Substitutions in a nanobody designed against TusB

A tyrosine on a beta strand marks the binding site on sulfurtransferase complex subunit TusB from Alteromonadaceae, with a hydrophobic patch on one side and an acidic stretch on the other. The structures and binding effects described here are computed, and however reasonable they seem, none has been measured.

Target sequence: MIIFITTSKSNDVQQRYLRNAETLNIPVILRGNGVYQYSELQNGDFPLYVLADDAVCRGVNCDESDLISHIDVIRFTQQYGKWIVL

Starting nanobody: EVQLVESGGGLVQPGGSLRLSCAASDYISSLVFVGWYRQAPGKGREFVAAIYLSGDTLYADSVKGRFTISRDNSKNTVYLQMNSLRAEDTAVYYCAARRFDSPVRDYWGQGTQVTVSS

Backbone model:
Amino acid sequence: MIIFITTSKSNDVQQRYLRNAETLNIPVILRGNGVYQYSELQNGDFPLYVLADDAVCRGVNCDESDLISHIDVIRFTQQYGKWIVL
Amino acid sequence: EVQLVESGGGLVQPGGSLRLSCAASDYISSLVFVGWYRQAPGKGREFVAAIYLSGDTLYADSVKGRFTISRDNSKNTVYLQMNSLRAEDTAVYYCAARRFDSPVRDYWGQGTQVTVSS
Repeated sequence: MIIFITTSKSNDVQQRYLRNAETLNIPVILRGNGVYQYSELQNGDFPLYVLADDAVCRGVNCDESDLISHIDVIRFTQQYGKWIVL
Repeated sequence: EVQLVESGGGLVQPGGSLRLSCAASDYISSLVFVGWYRQAPGKGREFVAAIYLSGDTLYADSVKGRFTISRDNSKNTVYLQMNSLRAEDTAVYYCAARRFDSPVRDYWGQGTQVTVSS
């Protein structure tokens, strides 16, 4: 399972899914306006990634190892077969 | 668990070349990111270059045009070709890697010393 976060501000539903991601090592991908949550989420105990193009066009600076491309997002989405968009 | 071993460091004259190797204990085709960082004495660790699973590469501005990162999946190894070396390239070079589904942000090697001196 992969969790996509697309909103600039967190909410209670997202926080519940993030607690599950910590326990289950569920990858979390920030895309669209979700990239604005990077500074708040980067210290979480779950696998966190930021879609590189979305960060660049919004001026969000990310650690290089947290960046992920569209091609790799497609690859892992196909491999995992399950995702949720929040 | 990913273990990384750097090699290929040494002493070289300005303008010279070195090739660093990062051998991984896991298949590098399963690593979303493999990168090189360096740390000079008294300074923080800084990004040098990376190769992503997609094949995309990223370089720090200070090394663009001089350094090339590449990957050989058959040898489970990432290379950093360093050309036109300068004194400011002197540092310990660290390999780092990331697995997609791991809570560990980066796995790190022990580092290899590069010294550019006449």

Numbering is sequential along each chain and follows no antibody scheme. The nanobody's CDR3 lies against that tyrosine, target Tyr49, while CDR2 meets the surface from Glu64 to Phe76. Every substitution is in the binder, and the residues it touches are the target's. Each round starts from, and is compared with, the best design so far.

Round 1 makes D106A in CDR3, where the aspartate hydrogen-bonds to target Ser65. Predicted affinity rises, and the substitution is kept. Ala106 has no steady contact, while binder Pro103 gains one with target Pro47. Removing a negative charge near the target's Glu64 and Asp66 may be worth more than the lost hydrogen bond.

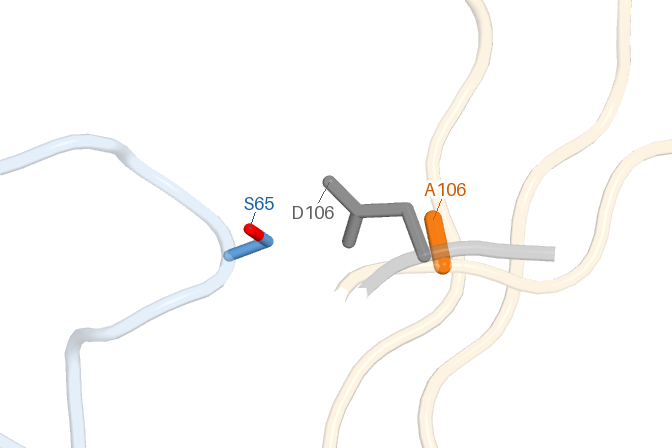
D106A beside target Ser65, with the old side chain gray, the new one orange and target residues blue. Each close-up shows one of several predicted models, with close polar atoms joined by dashes; the text follows the consensus of the predictions, so the two can differ.

Round 2 tries S54T in CDR2, at a serine with a backbone hydrogen bond to target Asp72. Computed binding goes down, so serine stays. Thr54 touches Ile71 but lacks the hydrogen bond, and binder Leu53 also leaves Asp72. The added methyl group probably nudges the loop out of place.

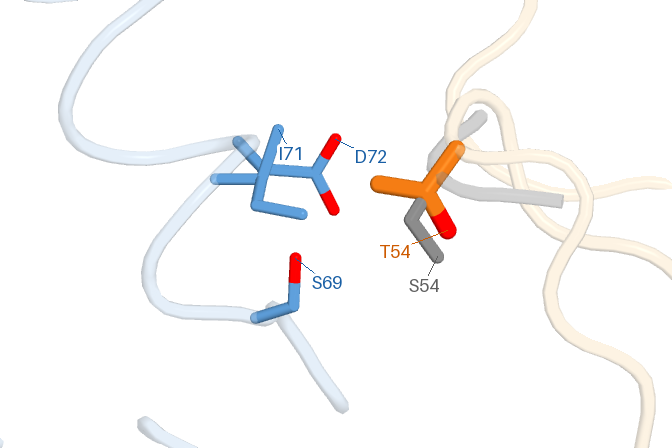
S54T with target Ser69, Ile71 and Asp72.

In round 3, F100L replaces a CDR3 ring nestled among target Ile2, Pro27, Ile29, Tyr49, Ile68, Phe76 and Tyr80. Predicted affinity falls sharply, and the change is dropped. Leu100 keeps the backbone hydrogen bond to Tyr49, but its side chain reaches only Phe76. Leucine appears too small to fill this hydrophobic pocket.

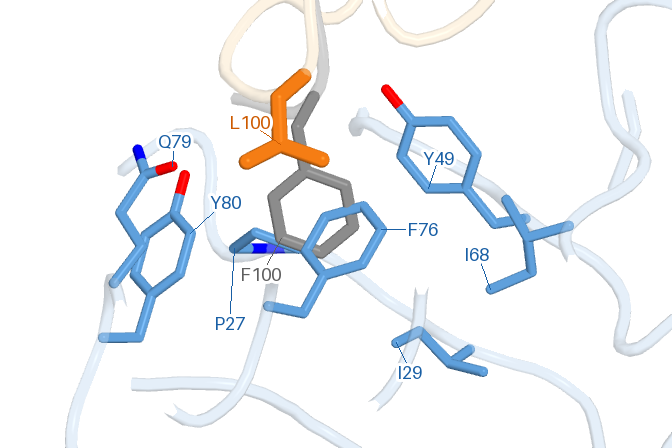
F100L among target Pro27, Ile29, Tyr49, Ile68, Phe76, Gln79 and Tyr80.

Round 4 introduces Y52V in CDR2, where the tyrosine rests on target Leu67 and hydrogen-bonds to the backbone of Glu64. This is expected to hurt greatly and is not kept. Val52 finds no lasting partner, and binder Leu58 loses Glu64 as well. Valine presumably lacks the reach to anchor the loop.

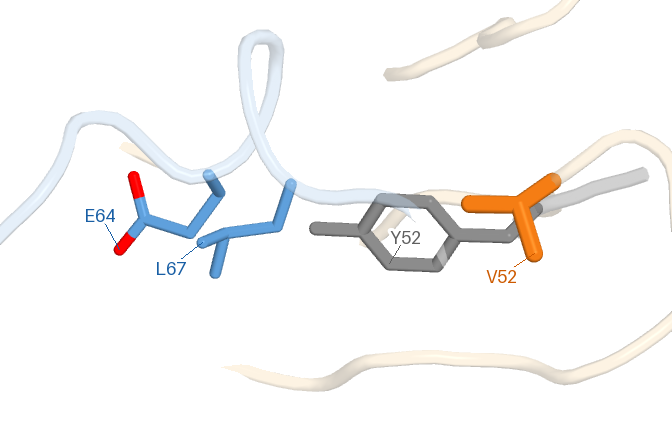
Y52V with target Glu64 and Leu67.

Round 5 tests D101L in CDR3, where the aspartate now only grazes target Asn25, Pro27, Pro47, Tyr49 and Tyr80. Computed binding is essentially unchanged, and aspartate remains. Leu101 lies against Pro27 and Tyr80 and forms a backbone hydrogen bond with Asn25, but binder Pro103 loses Asn25 and Pro47. The gains and losses may cancel.

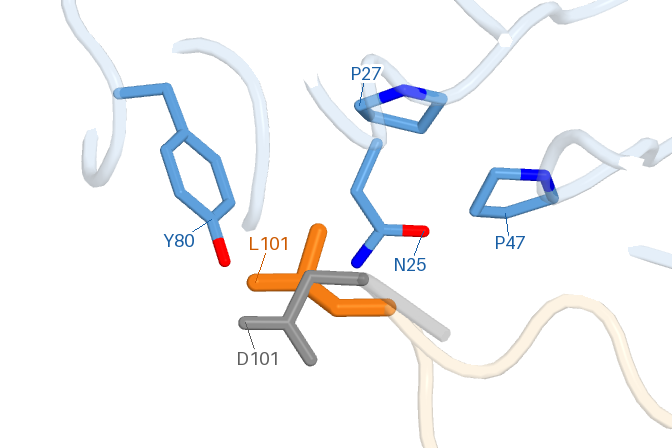
D101L with target Asn25, Pro27, Pro47 and Tyr80.

Round 6 combines L53E + P103H + R105N. In CDR2, Leu53 touches target Asp72, Arg75 and Phe76. In CDR3, Pro103 meets Asn25, Phe46 and Pro47, while Arg105 forms a salt bridge with Asp66 and a hydrogen bond to the Gln42 backbone. Predicted affinity falls steeply, and the set is discarded. No reliable binding position emerges. An acid beside Asp72 and the removal of a positive charge are both plausible causes, but cannot be separated.

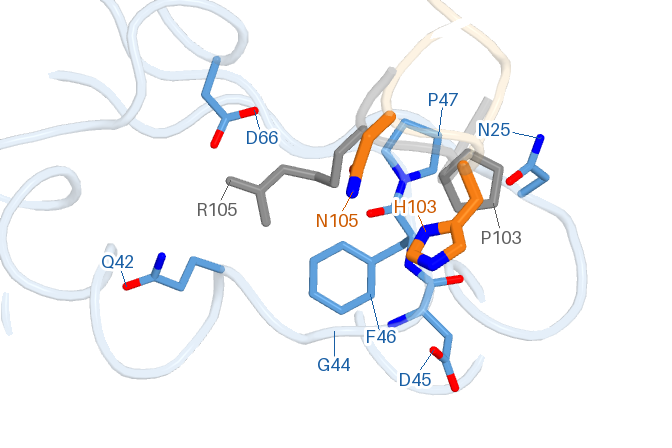
P103H + R105N with target Asn25, Gln42, Gly44, Asp45, Phe46, Pro47 and Asp66.

Round 7 applies R105K to the same arginine, the partner of target Gln42 and Asp66. The substitution is expected to help and is carried forward. Lys105 preserves both polar interactions and also packs against Asp66, while binder Pro103 picks up Asp45. The slimmer lysine may fit more closely while supplying the same charge.

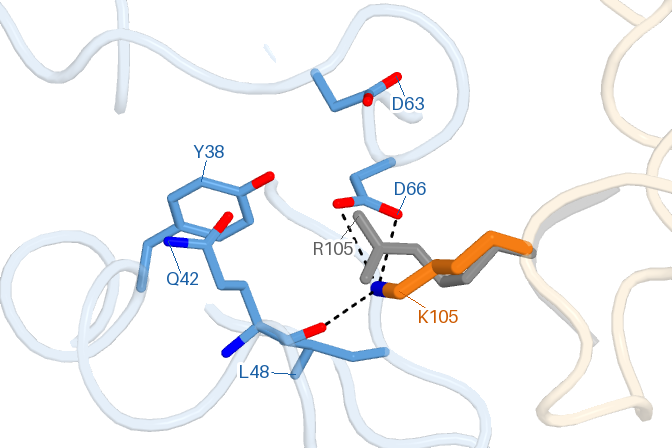
R105K with target Tyr38, Gln42, Leu48, Asp63 and Asp66.

Round 8 makes L53M + S102Q + V104P. Leu53 sits on target Asp72, Arg75 and Phe76; in CDR3, Ser102 brushes Pro47 and Tyr49, and Val104 has no steady partner. Computed binding goes up, and all three are retained. Met53 keeps leucine's partners, Gln102 and Pro104 make no lasting contact, and binder Asp101 now touches Pro27 and hydrogen-bonds to Tyr80, although a few contacts elsewhere lapse. Methionine may fit more easily, or proline may stiffen CDR3, but no single substitution can be credited.

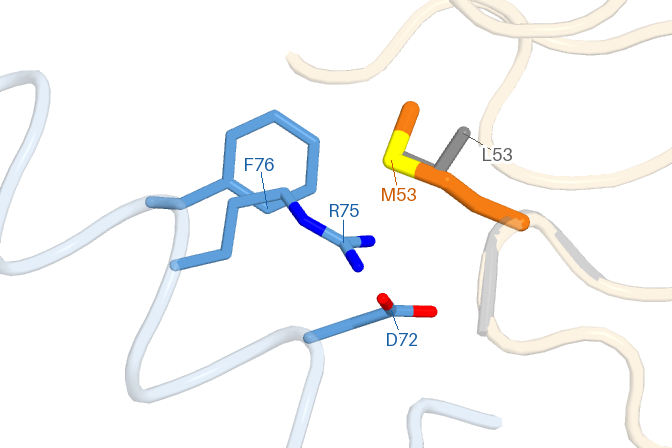
L53M against target Asp72, Arg75 and Phe76.

In round 9, Y52F removes the hydroxyl from the ring that lies on target Leu67 and bonds to the Glu64 backbone. Predicted affinity falls, so tyrosine stays. Phe52 still contacts Leu67 but cannot form the hydrogen bond. Since valine cost more in round 4, both ring and hydroxyl seem to contribute.

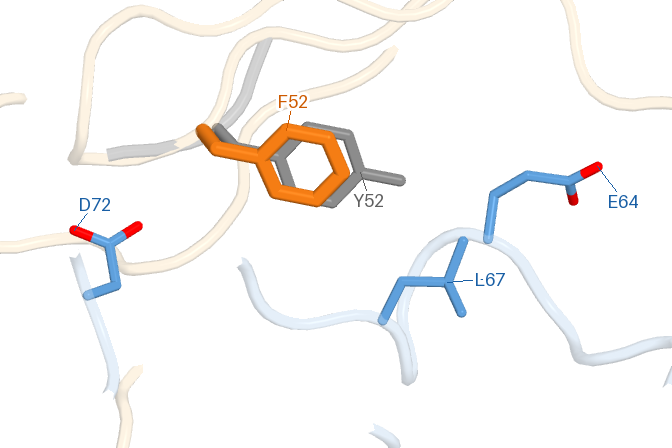
Y52F with target Glu64, Leu67 and Asp72.

Round 10 brings M53T + L58K + D101V. Met53 spans target Asp72, Arg75 and Phe76, Leu58 in CDR2 touches Glu64, and Asp101 meets Pro27 and Tyr80. The combination is expected to hurt badly and is set aside. Lys58 still touches Glu64 and Val101 lies against Asn25, Pro27 and Tyr80, but Thr53 holds only Arg75. The bonds from binder Ser54 to Asp72 and from Lys105 to Asp66 also disappear. Shortening residue 53 is a possible cause, though it is not isolated.

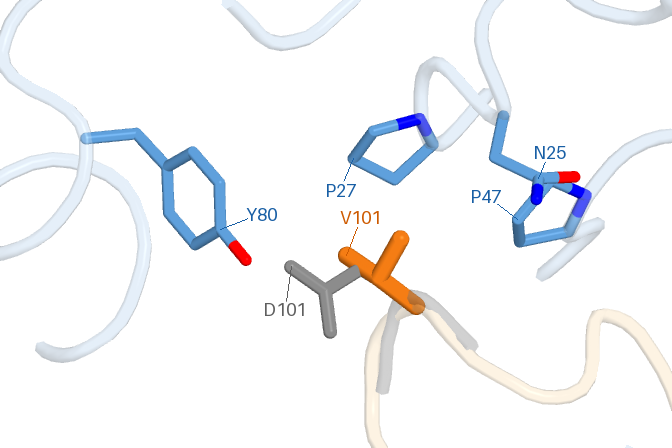
D101V with target Asn25, Pro27, Pro47 and Tyr80.

Round 11 tries M53T + D56E + K105D, altering the methionine on target Asp72, Arg75 and Phe76, a CDR2 aspartate that skims Ser69, and the lysine paired with Asp66. Computed binding goes far down, and none is kept. Thr53 has only a backbone hydrogen bond with Arg75, Glu56 remains peripheral, and Asp105 has no stable contact. Repulsion from Asp66 and lost packing at position 53 could both contribute.

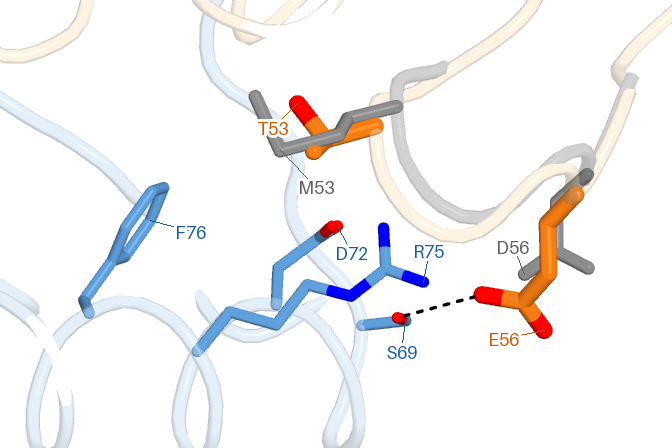
M53T + D56E with target Ser69, Asp72, Arg75 and Phe76.

Round 12 tests Y52V + D56F + K105H. Tyr52 engages target Glu64 and Leu67, Asp56 lightly touches Ser69, and Lys105 pairs with Asp66. Predicted affinity falls a long way, and the set is dropped. Phe56 gains contacts with target Ala52, Ile68 and Ser69, but Val52 and His105 scarcely reach the surface. Y52V alone was very costly in round 4 and may account for much of this loss.

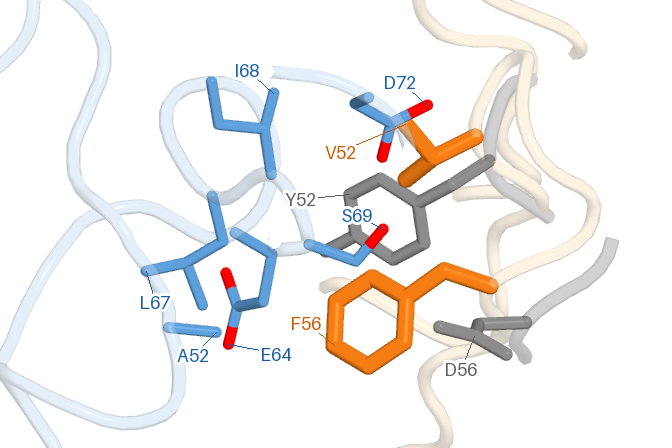
D56F + Y52V with target Ala52, Glu64, Leu67, Ile68, Ser69 and Asp72.

Round 13 introduces V32M + R99E + D101N. Val32 in CDR1 rests on target Tyr49, Arg99 in CDR3 has a backbone hydrogen bond with the same residue, and Asp101 contacts Pro27 and Tyr80. These changes are expected to hurt severely and are not adopted. The nanobody can no longer be placed with confidence, so contacts offer no explanation. Added bulk at 32 or charge reversal at 99 might be responsible.

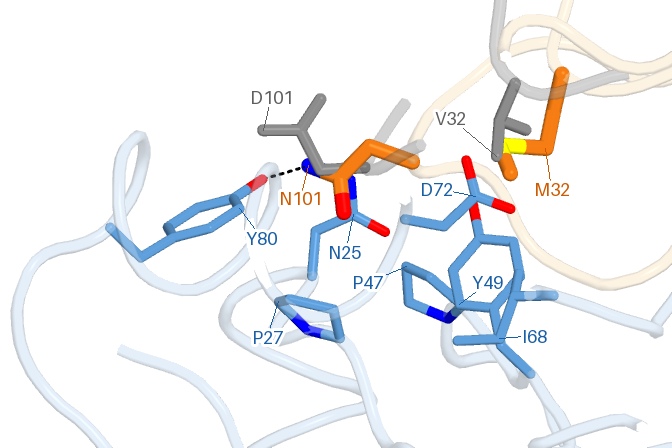
D101N + V32M with target Asn25, Pro27, Pro47, Tyr49, Ile68, Asp72 and Tyr80.

Round 14 combines L58P + R98E + F100L. Leu58 touches target Glu64, and Phe100 fills the hydrophobic pocket. Arg98 in CDR3 forms a salt bridge with Asp66 and hydrogen-bonds to Tyr49 and the backbones of Leu48 and Ser65. Computed binding goes down drastically, and the variant is discarded. Its placement is uncertain. F100L was already damaging alone, and Glu98 would probably be repelled by Asp66.

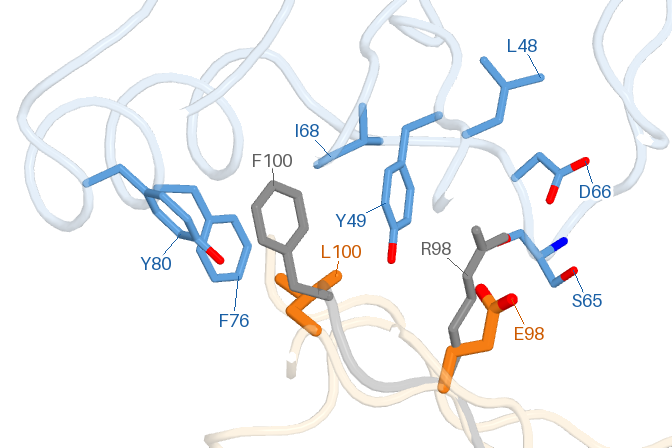
F100L + R98E laid onto the earlier design's pose, with target Leu48, Tyr49, Ser65, Asp66, Ile68, Phe76 and Tyr80.

In round 15, F33N + R98Y + K105Y replaces a CDR1 ring lying on target Glu64 and Ser65, along with both basic residues paired with Asp66. Predicted affinity falls heavily, and nothing is carried forward. The model yields no dependable arrangement. Tyrosines cannot form the salt bridges and asparagine offers less packing surface, but their individual effects are unknown.

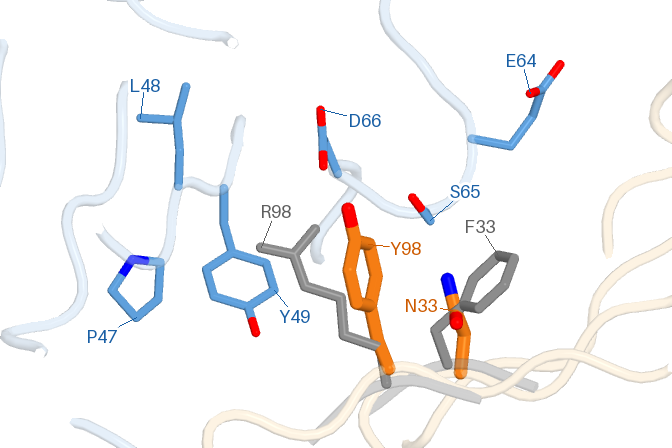
R98Y + F33N laid onto the earlier design's pose, with target Pro47, Leu48, Tyr49, Glu64, Ser65 and Asp66.

Round 16 makes Y52R at the tyrosine that contacts target Leu67 and the Glu64 backbone. The change is expected to hurt greatly, and tyrosine is retained. Arg52 merely brushes Leu67, Ile68, Ser69 and Asp72, while binder Met53 loses Asp72 and Arg75. Even near acidic residues, a flexible positive side chain apparently cannot replace a ring that positions a hydroxyl.

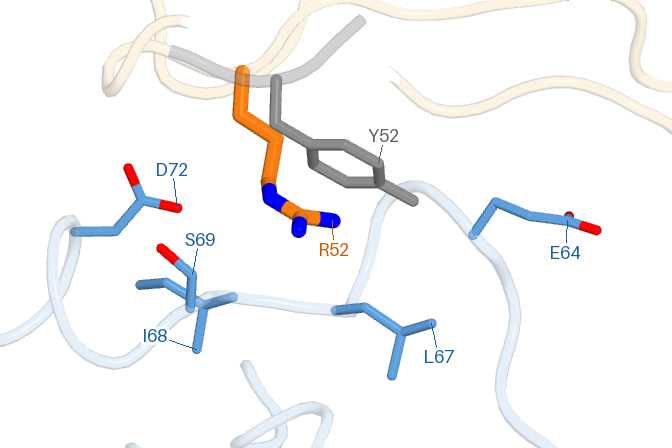
Y52R with target Glu64, Leu67, Ile68, Ser69 and Asp72.

Round 17 tries V32L, enlarging the CDR1 residue against target Tyr49. Computed binding goes down sharply, so valine stays. Leu32 keeps Tyr49 and reaches Phe76, but binder Met53 loses Asp72 and Phe76, and Ser54 loses its bond to Asp72. The extra bulk seems to displace CDR2.

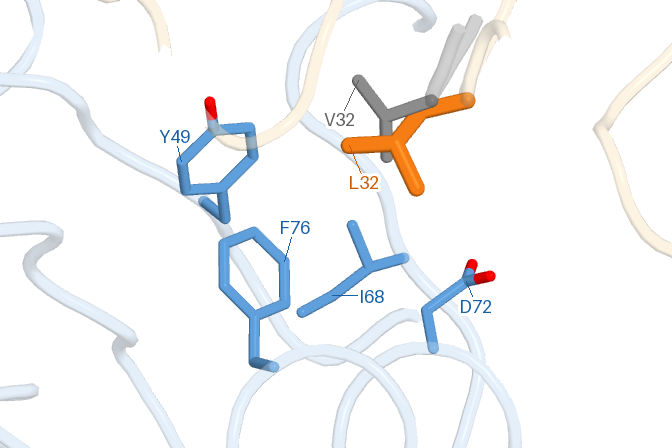
V32L with target Tyr49, Ile68, Asp72 and Phe76.

Round 18 tests V32F + F33L + R98E. Val32 touches target Tyr49, Phe33 covers Glu64 and Ser65, and Arg98 links Leu48, Tyr49, Ser65 and Asp66. Predicted affinity falls steeply, and the set is dropped. No trustworthy complex is obtained. Crowding at 32 would be consistent with round 17, although the smaller residue at 33 and the reversed charge at 98 may also matter.

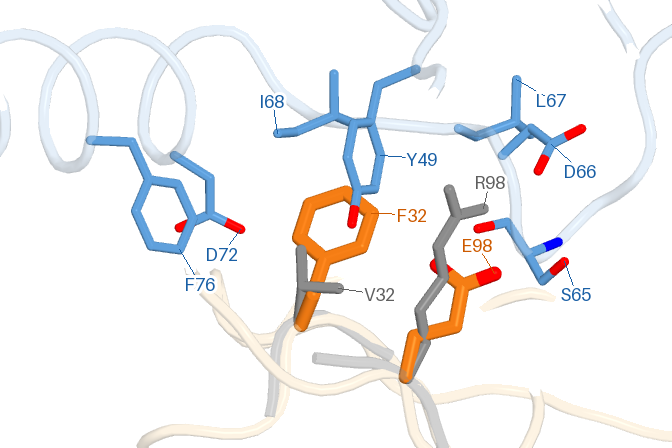
R98E + V32F laid onto the earlier design's pose, with target Tyr49, Ser65, Asp66, Leu67, Ile68, Asp72 and Phe76.

Round 19 introduces D101I, where the aspartate touches target Pro27 and hydrogen-bonds to Tyr80. Computed binding holds about level, and aspartate is kept. Ile101 packs against Asn25, Pro27 and Tyr80 without that hydrogen bond, and binder Lys105 loses its salt bridge. As with leucine, added packing may simply offset losses elsewhere.

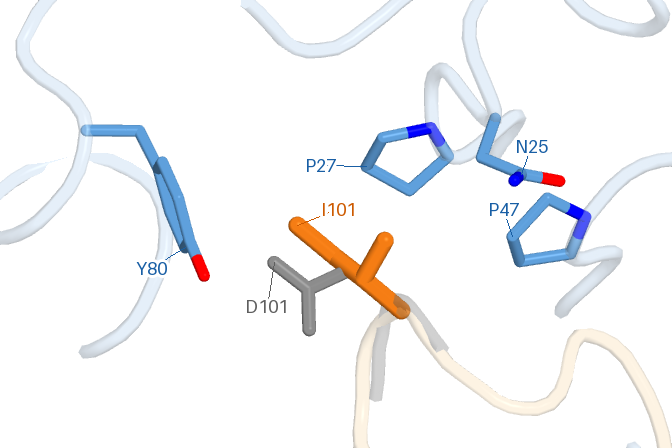
D101I with target Asn25, Pro27, Pro47 and Tyr80.

The best design overall is that of round 8, carrying L53M + S102Q + V104P + R105K + D106A. Its predicted affinity is far above that of the starting nanobody, and its interface is modelled with confidence.

Final sequence: EVQLVESGGGLVQPGGSLRLSCAASDYISSLVFVGWYRQAPGKGREFVAAIYMSGDTLYADSVKGRFTISRDNSKNTVYLQMNSLRAEDTAVYYCAARRFDQPPKAYWGQGTQVTVSS

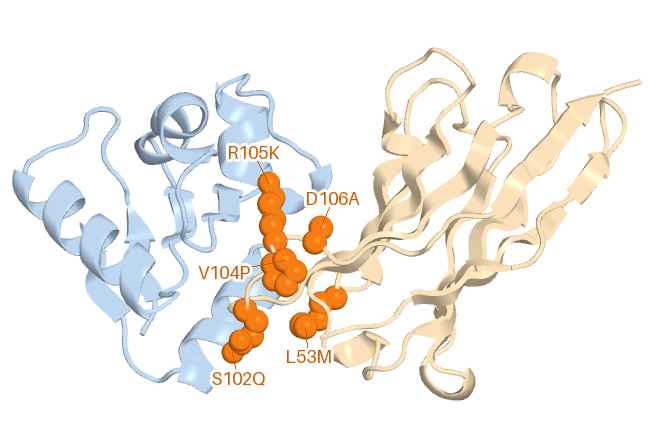
The final complex, with the target pale blue, the binder pale orange and side chains that differ from the start as orange spheres.

The predictions favor a binder that fills the pocket beside target Tyr49 with an aromatic ring at position 100, and that places tyrosine at 52 to cover Leu67 and bond to the Glu64 backbone. They favor the compact Val32 and Ser54, where even slight enlargement appears to disturb CDR2, and a long hydrophobic residue such as methionine or leucine at 53, against target Asp72, Arg75 and Phe76. Near target Asp66 they favor positive charge, with lysine over arginine at 105, and alanine over aspartate at 106. Arg98 and Phe33 are well connected and worth preserving, although they were changed only in combinations. Position 101 tolerates aspartate, leucine or isoleucine. The changes to avoid are smaller side chains at 52 and 100, added bulk at 32 and 54, and probably acidic residues facing the target's Glu64 to Asp66 stretch.